Side-chain replacements in a nanobody against a transport-associated OB domain

The starting design was a 115-residue nanobody modelled against a transport-associated OB type 2 domain-containing protein. It sat across a patch of strands and loops, touching the target with all three CDRs and part of its framework.

Target sequence: MFLPGERRGDELRTLLGAGTARAGDSGDGPVDVLLRPDDVTLAADGDTNAAVEWSRYEGGTRLYAARLDDGPLLKVRTNHETHLAPGERVSARITAGHPLAAFPRESA

Starting nanobody: QVQLQESGGGLVQAGGSLRLSCAASGSISTNNMMTWYRQAPGKQREWVATMIGSTTKNYASSVEGRFTLSRDNAKNTVYLQMNSLKPEDTAVYYCNLTTFLRNYWGQGTQVTVSS

The predicted pose of the binder on its target:
């Protein structure tokens, strides 16, 4: 999934929080950030920005689908110990422990 | 459909100040990024500054310390306060609004800084 963001040095800032930019992918300024389901965390507390629509068990992990407020359906992979009900309000935040790919939005 | 309108451009002496506005018409998600770009004649468009949501602000190194972003969410308007203007700041300034789903451009406003 691509998410609008901004790069400054090695830092990425997005509507889902901050992350680390992969070296050499772009210069400073507006970018599109590639997110995978493992790059995001859902929590039932904090400043919520999404609602759970469905989930399914997938062999030791659970895949959630959460609708971002005024946004797309976001898929998030969690461990099997996380239990969020359909309709539950959640906060979705970038929590990747690795650099993310970011592509310039306005490359020449 | 959302439309963006830039205003506040004009002619100013070097060292002077201008305040640009970017107003969005229509119903807009408060989860957005508002970005200023500028383009001088014969040059590529360059990033100037970005506001993510209501609090996160980033600036290109060429304008940091001189330009300041602010936002009025009730008016769906972002402001660019430009101080200590230089002839190099002469350009058409464009605003861009990016949401999770959509990307919108304004028509631009001319800023001219004379020496």
């Amino acid at each position: 999934m691509f998410l609008p963001g901004e790069r400054r040095g090695d830092e990425l800032r997005t509507l889902l929080g901050a992350g680390t930019a992969r070296a050499g992918d772009s210069g400073d300024g507006p970018v599109d950030v590639l997110l995978r389901p493992d790059d995001v965390t859902l929590a039932a507390d904090g400043d919520t920005n999404a609602a759970v629509e469905w989930s399914r068990y997938e062999g030791g992990t659970r895949l959630y689908a959460a609708r971002l407020d005024d946004g797309p359906l976001l898929k998030v992979r969690t461990n099997h110990e996380t239990h969020l009900a359909p309709g539950e309000r959640v906060s979705a935040r970038i929590t990747a422990g690795h650099p993310l790919a970011a592509f310039p939005r306005e490359s020449a | 459909q959302v439309q963006l309108q830039e205003s506040g451009g004009g002619l100013v002496q070097a060292g002077g100040s201008l305040r640009l506005s970017c107003a969005a018409s229509g119903s807009i998600s408060t989860n957005n990024m508002m970005t200023w770009y500028r383009q001088a004649p014969g040059k590529q468009r360059e990033w100037v500054a970005t506001m993510i949501g209501s609090t996160t602000k980033n600036y290109a190194s060429s304008v940091e310390g001189r330009f300041t972003l602010s936002r009025d969410n009730a008016k769906n308007t972002v402001y660019l306060q430009m101080n200590s203007l230089k002839p190099e700041d002469t350009a058409v300034y464009y605003c861009n609004l990016t949401t999770f789903l959509r990307n919108y451009w304004g028509q631009g406003t001319q800023v001219t800084v004379s020496s």

Numbering runs sequentially along each chain and follows no antibody scheme. The binder's F100, in CDR3, lay in a largely nonpolar patch formed by target L3, L15, L16, L68, G71 and P72. From CDR2, T50 and N58 hydrogen-bonded to target E6, while framework Y37 and W47 rested against target P30. Every structure and binding outcome here comes from computation, and none was measured. Each variant was made by replacing binder residues in the baseline, meaning the best design up to that point.

One would expect the S29L, T56R and N103R variant to bind the target far more weakly than the baseline. S29 had rested against target D70 and T56 against target R13, while N103 grazed target R105. The variant could not be placed reliably, so there were no new contacts to read. Putting arginines near target arginines may have caused repulsion.

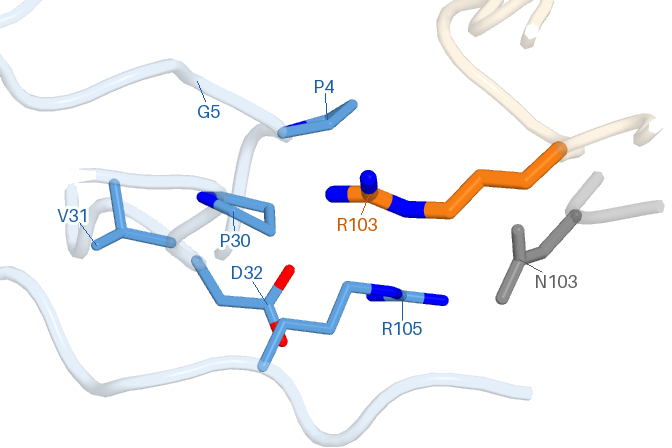
N103R near target P4, G5, P30, V31, D32 and R105, with the old side chain gray, the new one orange and target residues blue. In every panel, a dashed line is a polar contact in that particular model; the discussion ignores those that don't recur across predictions.

With T35S, T56W and T98P made in this binder, predicted binding stayed about the same. W56 kept the contact with target R13, reached E6 and R8, and hydrogen-bonded to E11. P98 added target R105 to the existing P4 contact, and position 35 remained marginal. Lost contacts, from S29 to target D70 and W47 to target E6, may have offset these gains. The baseline was unchanged.

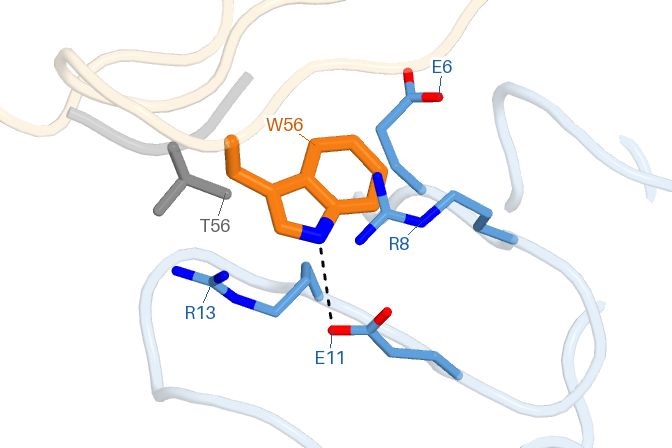
T56W with target E6, R8, E11 and R13.

As far as predicted binding went, T98I, R102G and N103P together were beneficial, and they became part of the baseline. Where T98 had met only target P4, I98 extended along G5 and E6. P103 settled among target P30, R105 and S107 and made a main-chain hydrogen bond with A108, while G102 only brushed the surface. Binder T35 and Y37 also gained hydrogen bonds to target E6. A flexible glycine beside a rigid proline may have helped CDR3 turn against the target's tail, though no replacement was tested alone.

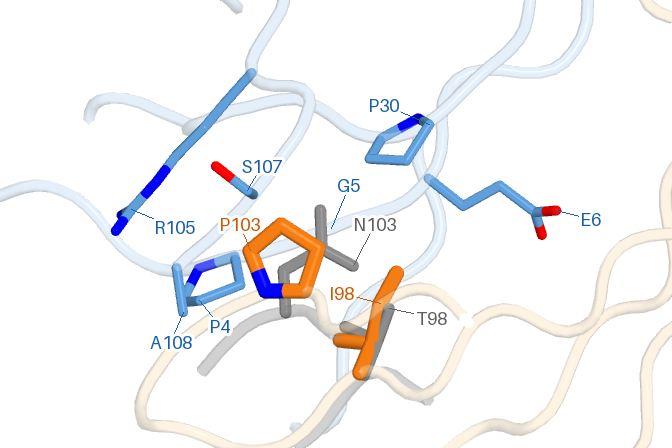
N103P and T98I with target P4, G5, E6, P30, R105, S107 and A108, the old binder laid onto the new pose.

Introducing M33S, F100M and L101I gave a large decline in predicted binding. M33 had spanned target R13, T14 and L15, but the short serine reached only L15. M100 traded target L16 and L68 for L3, G71 and P72, and I101 exchanged contact with target G71 for a backbone hydrogen bond to R105. The binder shifted, and its T35 and Y37 lost their bonds to target E6, perhaps because the smaller side chains no longer held it in place.

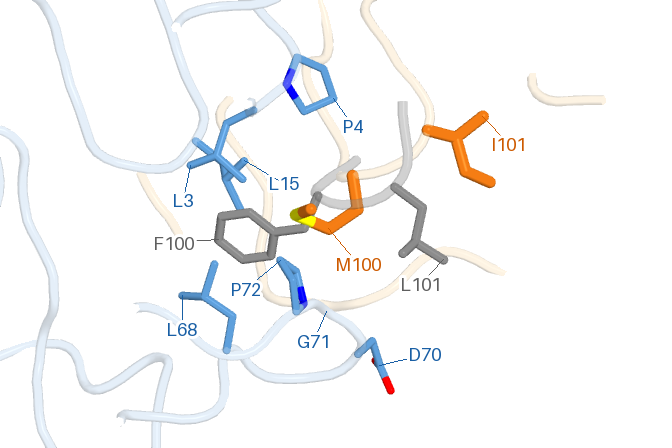
F100M and L101I with target L3, P4, L15, L68, D70, G71 and P72.

Per the model, S29H, N31I and P103Q probably impaired recognition of the target severely. In CDR1, H29 gave up serine's contact with target D70, and I31 lost what little contact asparagine had made. Q103 only skimmed the site proline had filled, without the bond to target A108. Either loop could have been responsible.

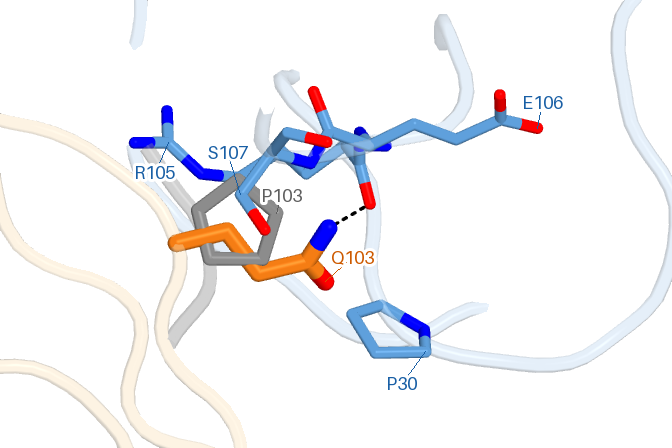
P103Q with target P30, R105, E106 and S107, the old binder laid onto the new pose.

The binder bearing T99V and F100Y fell far below the baseline in the predictions. T99 had been peripheral, while F100 lay against target L15, L16 and L68. A tyrosine hydroxyl may be costly to bury among leucines, but no dependable arrangement of the complex emerged against which to check that idea.

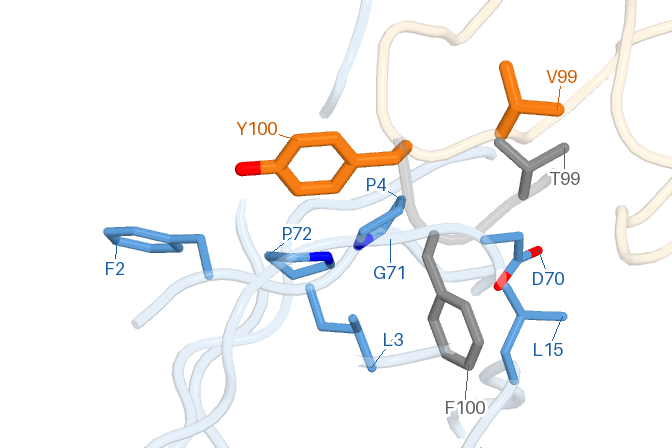
F100Y and T99V with target F2, L3, P4, L15, D70, G71 and P72.

One would expect the T30S variant to bind about as tightly as the baseline. Neither side chain made lasting contact with the target from this CDR1 position, so removing a methyl group plausibly mattered little. Binder W47 picked up a hydrogen bond to target E6, but the replacement was not kept.

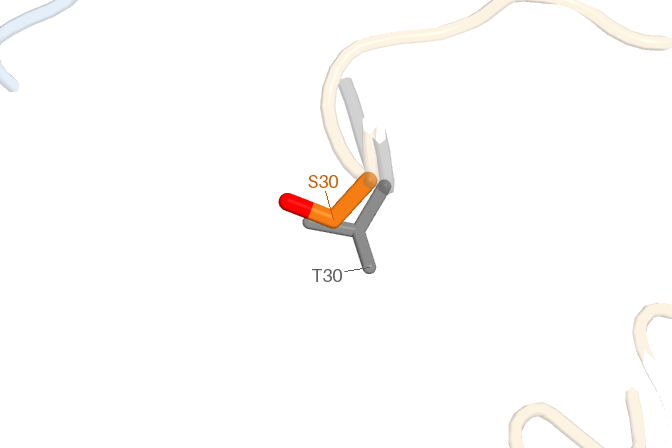
T30S, with no target residue close enough to be drawn.

When I98V and T99S were made, predicted binding went down sharply. Valine, a carbon smaller than isoleucine, still touched target P4 but no longer reached G5 or E6. S99 was as peripheral as threonine had been. Farther along, P103 lost its contact with target S107 and its bond to A108, suggesting that these small changes loosened the seating of CDR3.

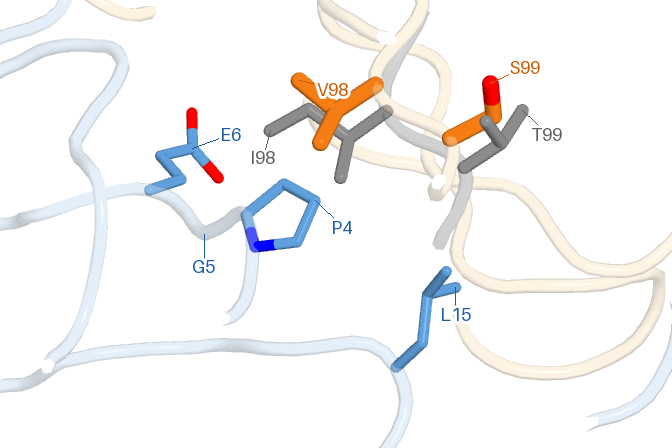
I98V and T99S with target P4, G5, E6 and L15.

For modelled binding, the combination of I98V, L101F and P103N was detrimental. V98 again reached only target P4, and N103 kept only target R105 from proline's former neighbours. F101 spread beyond target G71 onto D70 and P72, but that apparently did not compensate. The salt bridge from binder R45 to target E106 also disappeared.

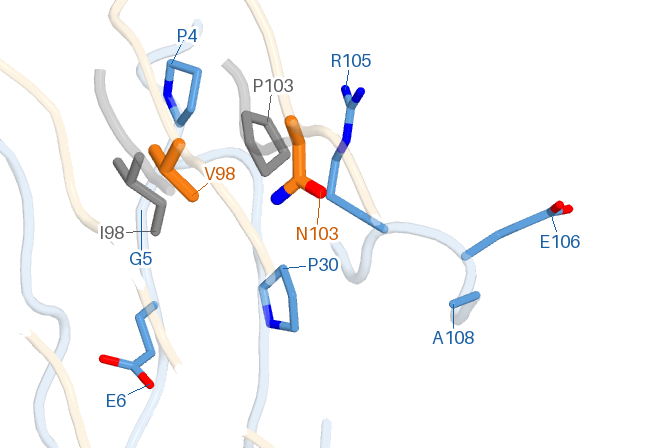
P103N and I98V with target P4, G5, E6, P30, R105, E106 and A108.

Bringing in N32L, T99S and Y104A produced a steep drop in computed binding. Positions 32 and 99 made only glancing contact before and after. Y104 had leaned on target A108, which alanine did not, and P103 slipped off target S107. A looser hold on the target's tail is one explanation, although the other replacements could have altered loop shape.

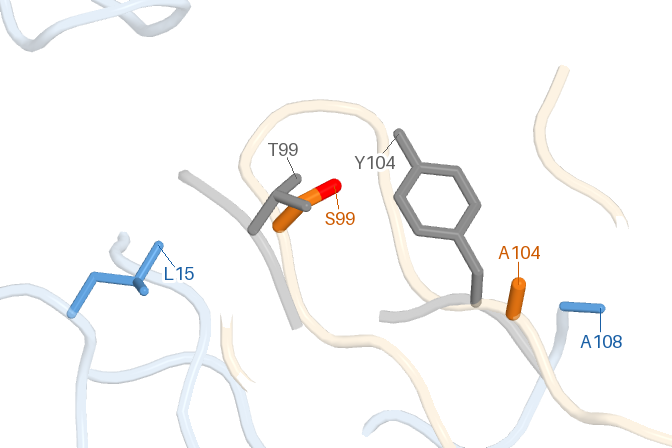
T99S and Y104A with target L15 and A108.

According to the model, N58E probably enhanced recognition of the target, and it was carried forward. In the baseline, this CDR2 asparagine had hydrogen-bonded to target R13. Glutamate formed salt bridges with both R8 and R13, so its negative charge appeared to complement that basic spot on the target's strands. Binder N31 also gained a hydrogen bond to the backbone of target D69. Because N58E came alone, the gain could be assigned to it.

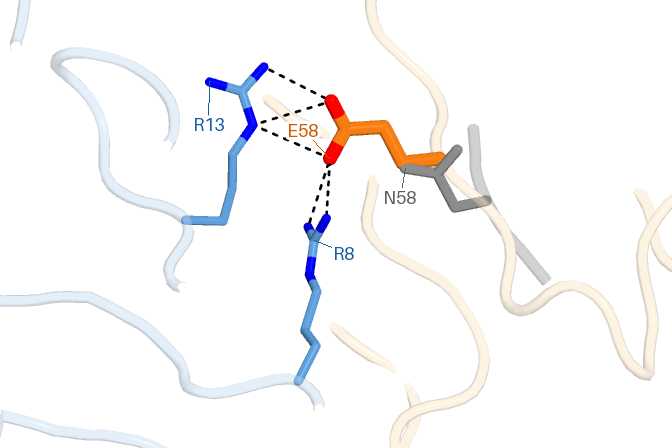
N58E with target R8 and R13.

The binder bearing E58Y was predicted to underperform the new baseline by a wide margin. Tyrosine still lay against target R13, but the salt bridges were gone. The hydrogen bonds from binder S29 and N31 to target D70 and D69 were lost as well.

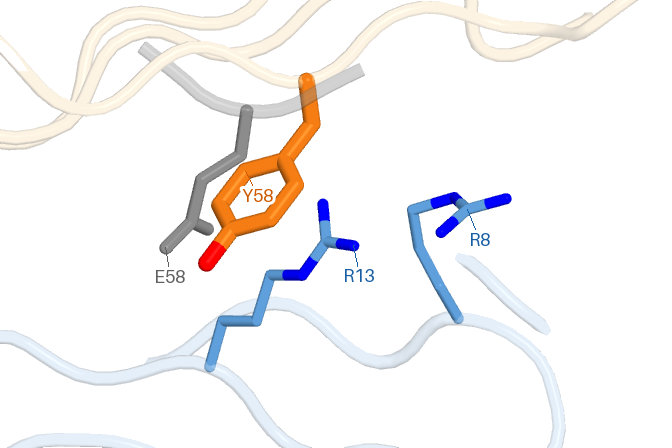
E58Y with target R8 and R13.

One would expect the E58W variant, compared with the baseline, to bind much more weakly. Tryptophan likewise touched target R13 while giving up the salt bridges and the same CDR1 hydrogen bonds. Aromatic rings can stack favorably with arginine, but here that seemed a poor substitute for an opposite charge.

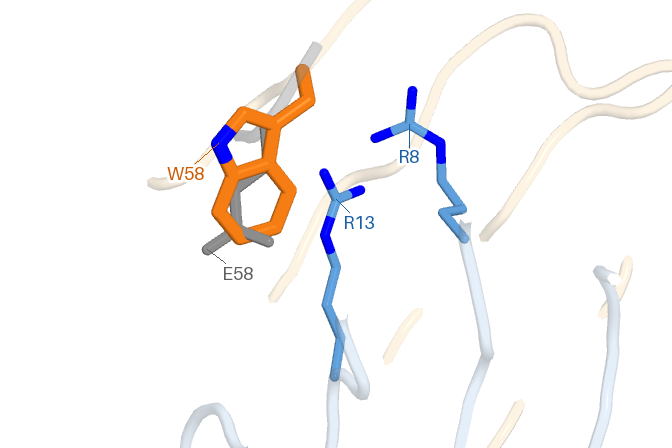
E58W with target R8 and R13.

With T99I and F100Y in place, predicted binding went down. Y100 met the same target residues as phenylalanine had, and I99, like threonine, merely grazed target P4, so the local contacts did not explain the result. The visible losses lay elsewhere, between binder S29 and target D70, and between binder P103 and W105 and target E106.

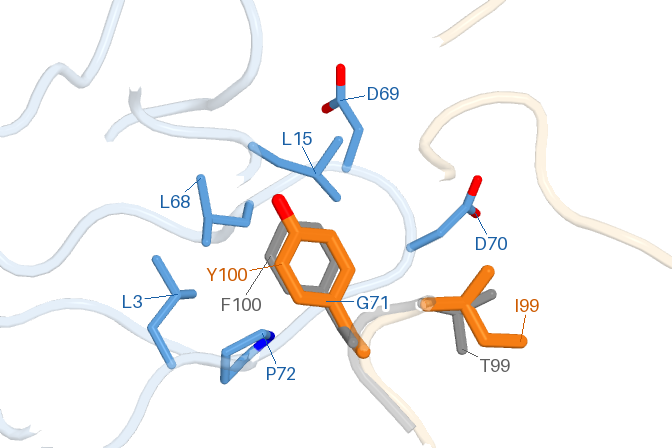
F100Y and T99I with target L3, L15, L68, D69, D70, G71 and P72.

In terms of predicted binding, pairing M33Q with I52W was strongly detrimental. Methionine had stretched across target E6, R13, T14 and L15, whereas glutamine offered just a hydrogen bond to E6, from which binder T35 came away. W52 kept target R13 and added L15. Losing methionine's broad, flexible fit may have outweighed that addition, though tryptophan's bulk could also have hurt.

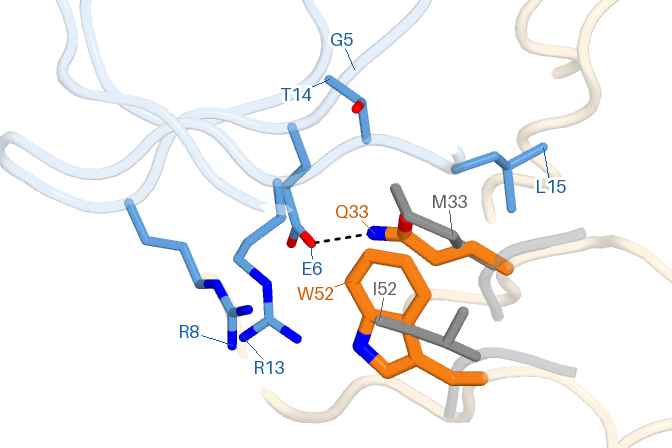
M33Q and I52W with target G5, E6, R8, R13, T14 and L15.

Introducing T35G and I52H brought an improvement in predicted binding, and both entered the baseline. Glycine gave up threonine's hydrogen bond to target E6, while position 52 moved its contact from target R13 to L15. Binder N31 left target D69 to lie against L15 and bond to its backbone, and T50 closed in on target E6. The loops may have settled more comfortably on the target, but with other hydrogen bonds lost too, the contacts gave no clear explanation.

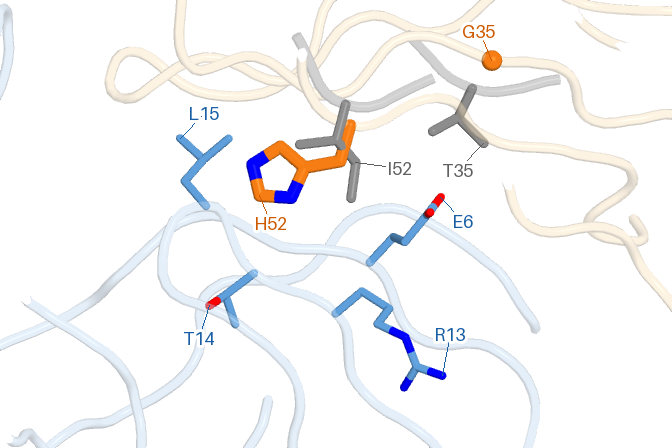
I52H and T35G with target E6, R13, T14 and L15.

Per the model, N32V, E58I and P103T probably impaired recognition greatly. Position 32 stayed at the fringe near target L15. I58 touched target R13 but could form no salt bridges. T103 kept target P30 and hydrogen-bonded to R105, yet lost E106, S107 and the main-chain bond to A108. Framework contacts with target D28 also fell away, so the damage was likely spread over several sites.

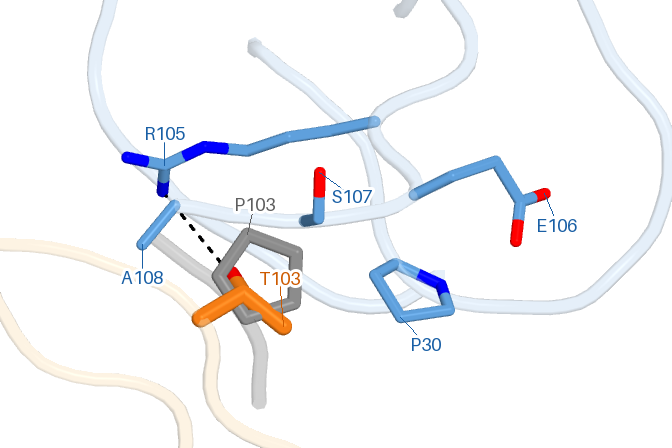
P103T with target P30, R105, E106, S107 and A108.

The binder bearing F100Y, L101F and P103R did far worse than the baseline in the model. Y100 lost target L15 and L68, and F101 touched target D70 in place of a backbone bond to R105. R103 found a salt bridge with target D32 and hydrogen bonds to the backbone of G5 and V31, but it lost the bond to A108 and sat close to the positive charge of R105. Repulsion and poorer nonpolar contact may have outweighed the new bonds.

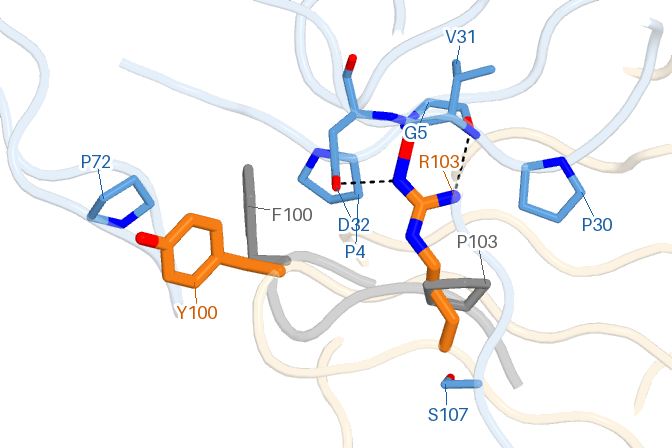
P103R and F100Y with target P4, G5, P30, V31, D32, P72 and S107.

The best design overall carried T35G, I52H, N58E, T98I, R102G and N103P. It was predicted to bind far better than the start, with a confidently modelled interface.

Final nanobody: QVQLQESGGGLVQAGGSLRLSCAASGSISTNNMMGWYRQAPGKQREWVATMHGSTTKEYASSVEGRFTLSRDNAKNTVYLQMNSLKPEDTAVYYCNLITFLGPYWGQGTQVTVSS

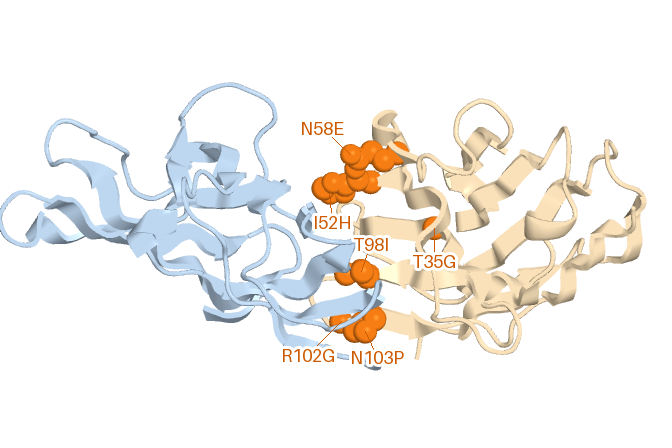
The whole final complex, with the target pale blue, the binder pale orange and the side chains that differ from the start as orange spheres.

The clearest preference in the predictions was for a negative charge at binder position 58, facing target R8 and R13. Glutamate beat asparagine, tyrosine and tryptophan in direct comparisons. The other preferences came from combined replacements and are less certain. In CDR3, the predictions favored isoleucine at 98 to reach along target P4 to E6, phenylalanine at 100 in the leucine-rich patch, and a glycine and proline at 102 and 103, followed by Y104, against the target's tail. They also favored the long, nonpolar M33 across the target's strands, and G35 together with H52. Around these, binder Y37 and T50 supplied hydroxyls to target E6, while framework R45, W47 and W105 engaged the region of target D28, P30 and E106.

The predictions argued against removing the charge at binder position 58, making 33 polar, shortening 98 to valine, or placing arginine at 103 beside target R105. Every variant that replaced T99, F100 or P103 also fared worse, although none of those changes was tested alone. Extra contacts from a bigger side chain were not enough by themselves, and the favored designs matched the target's local charge while keeping CDR3 closely seated.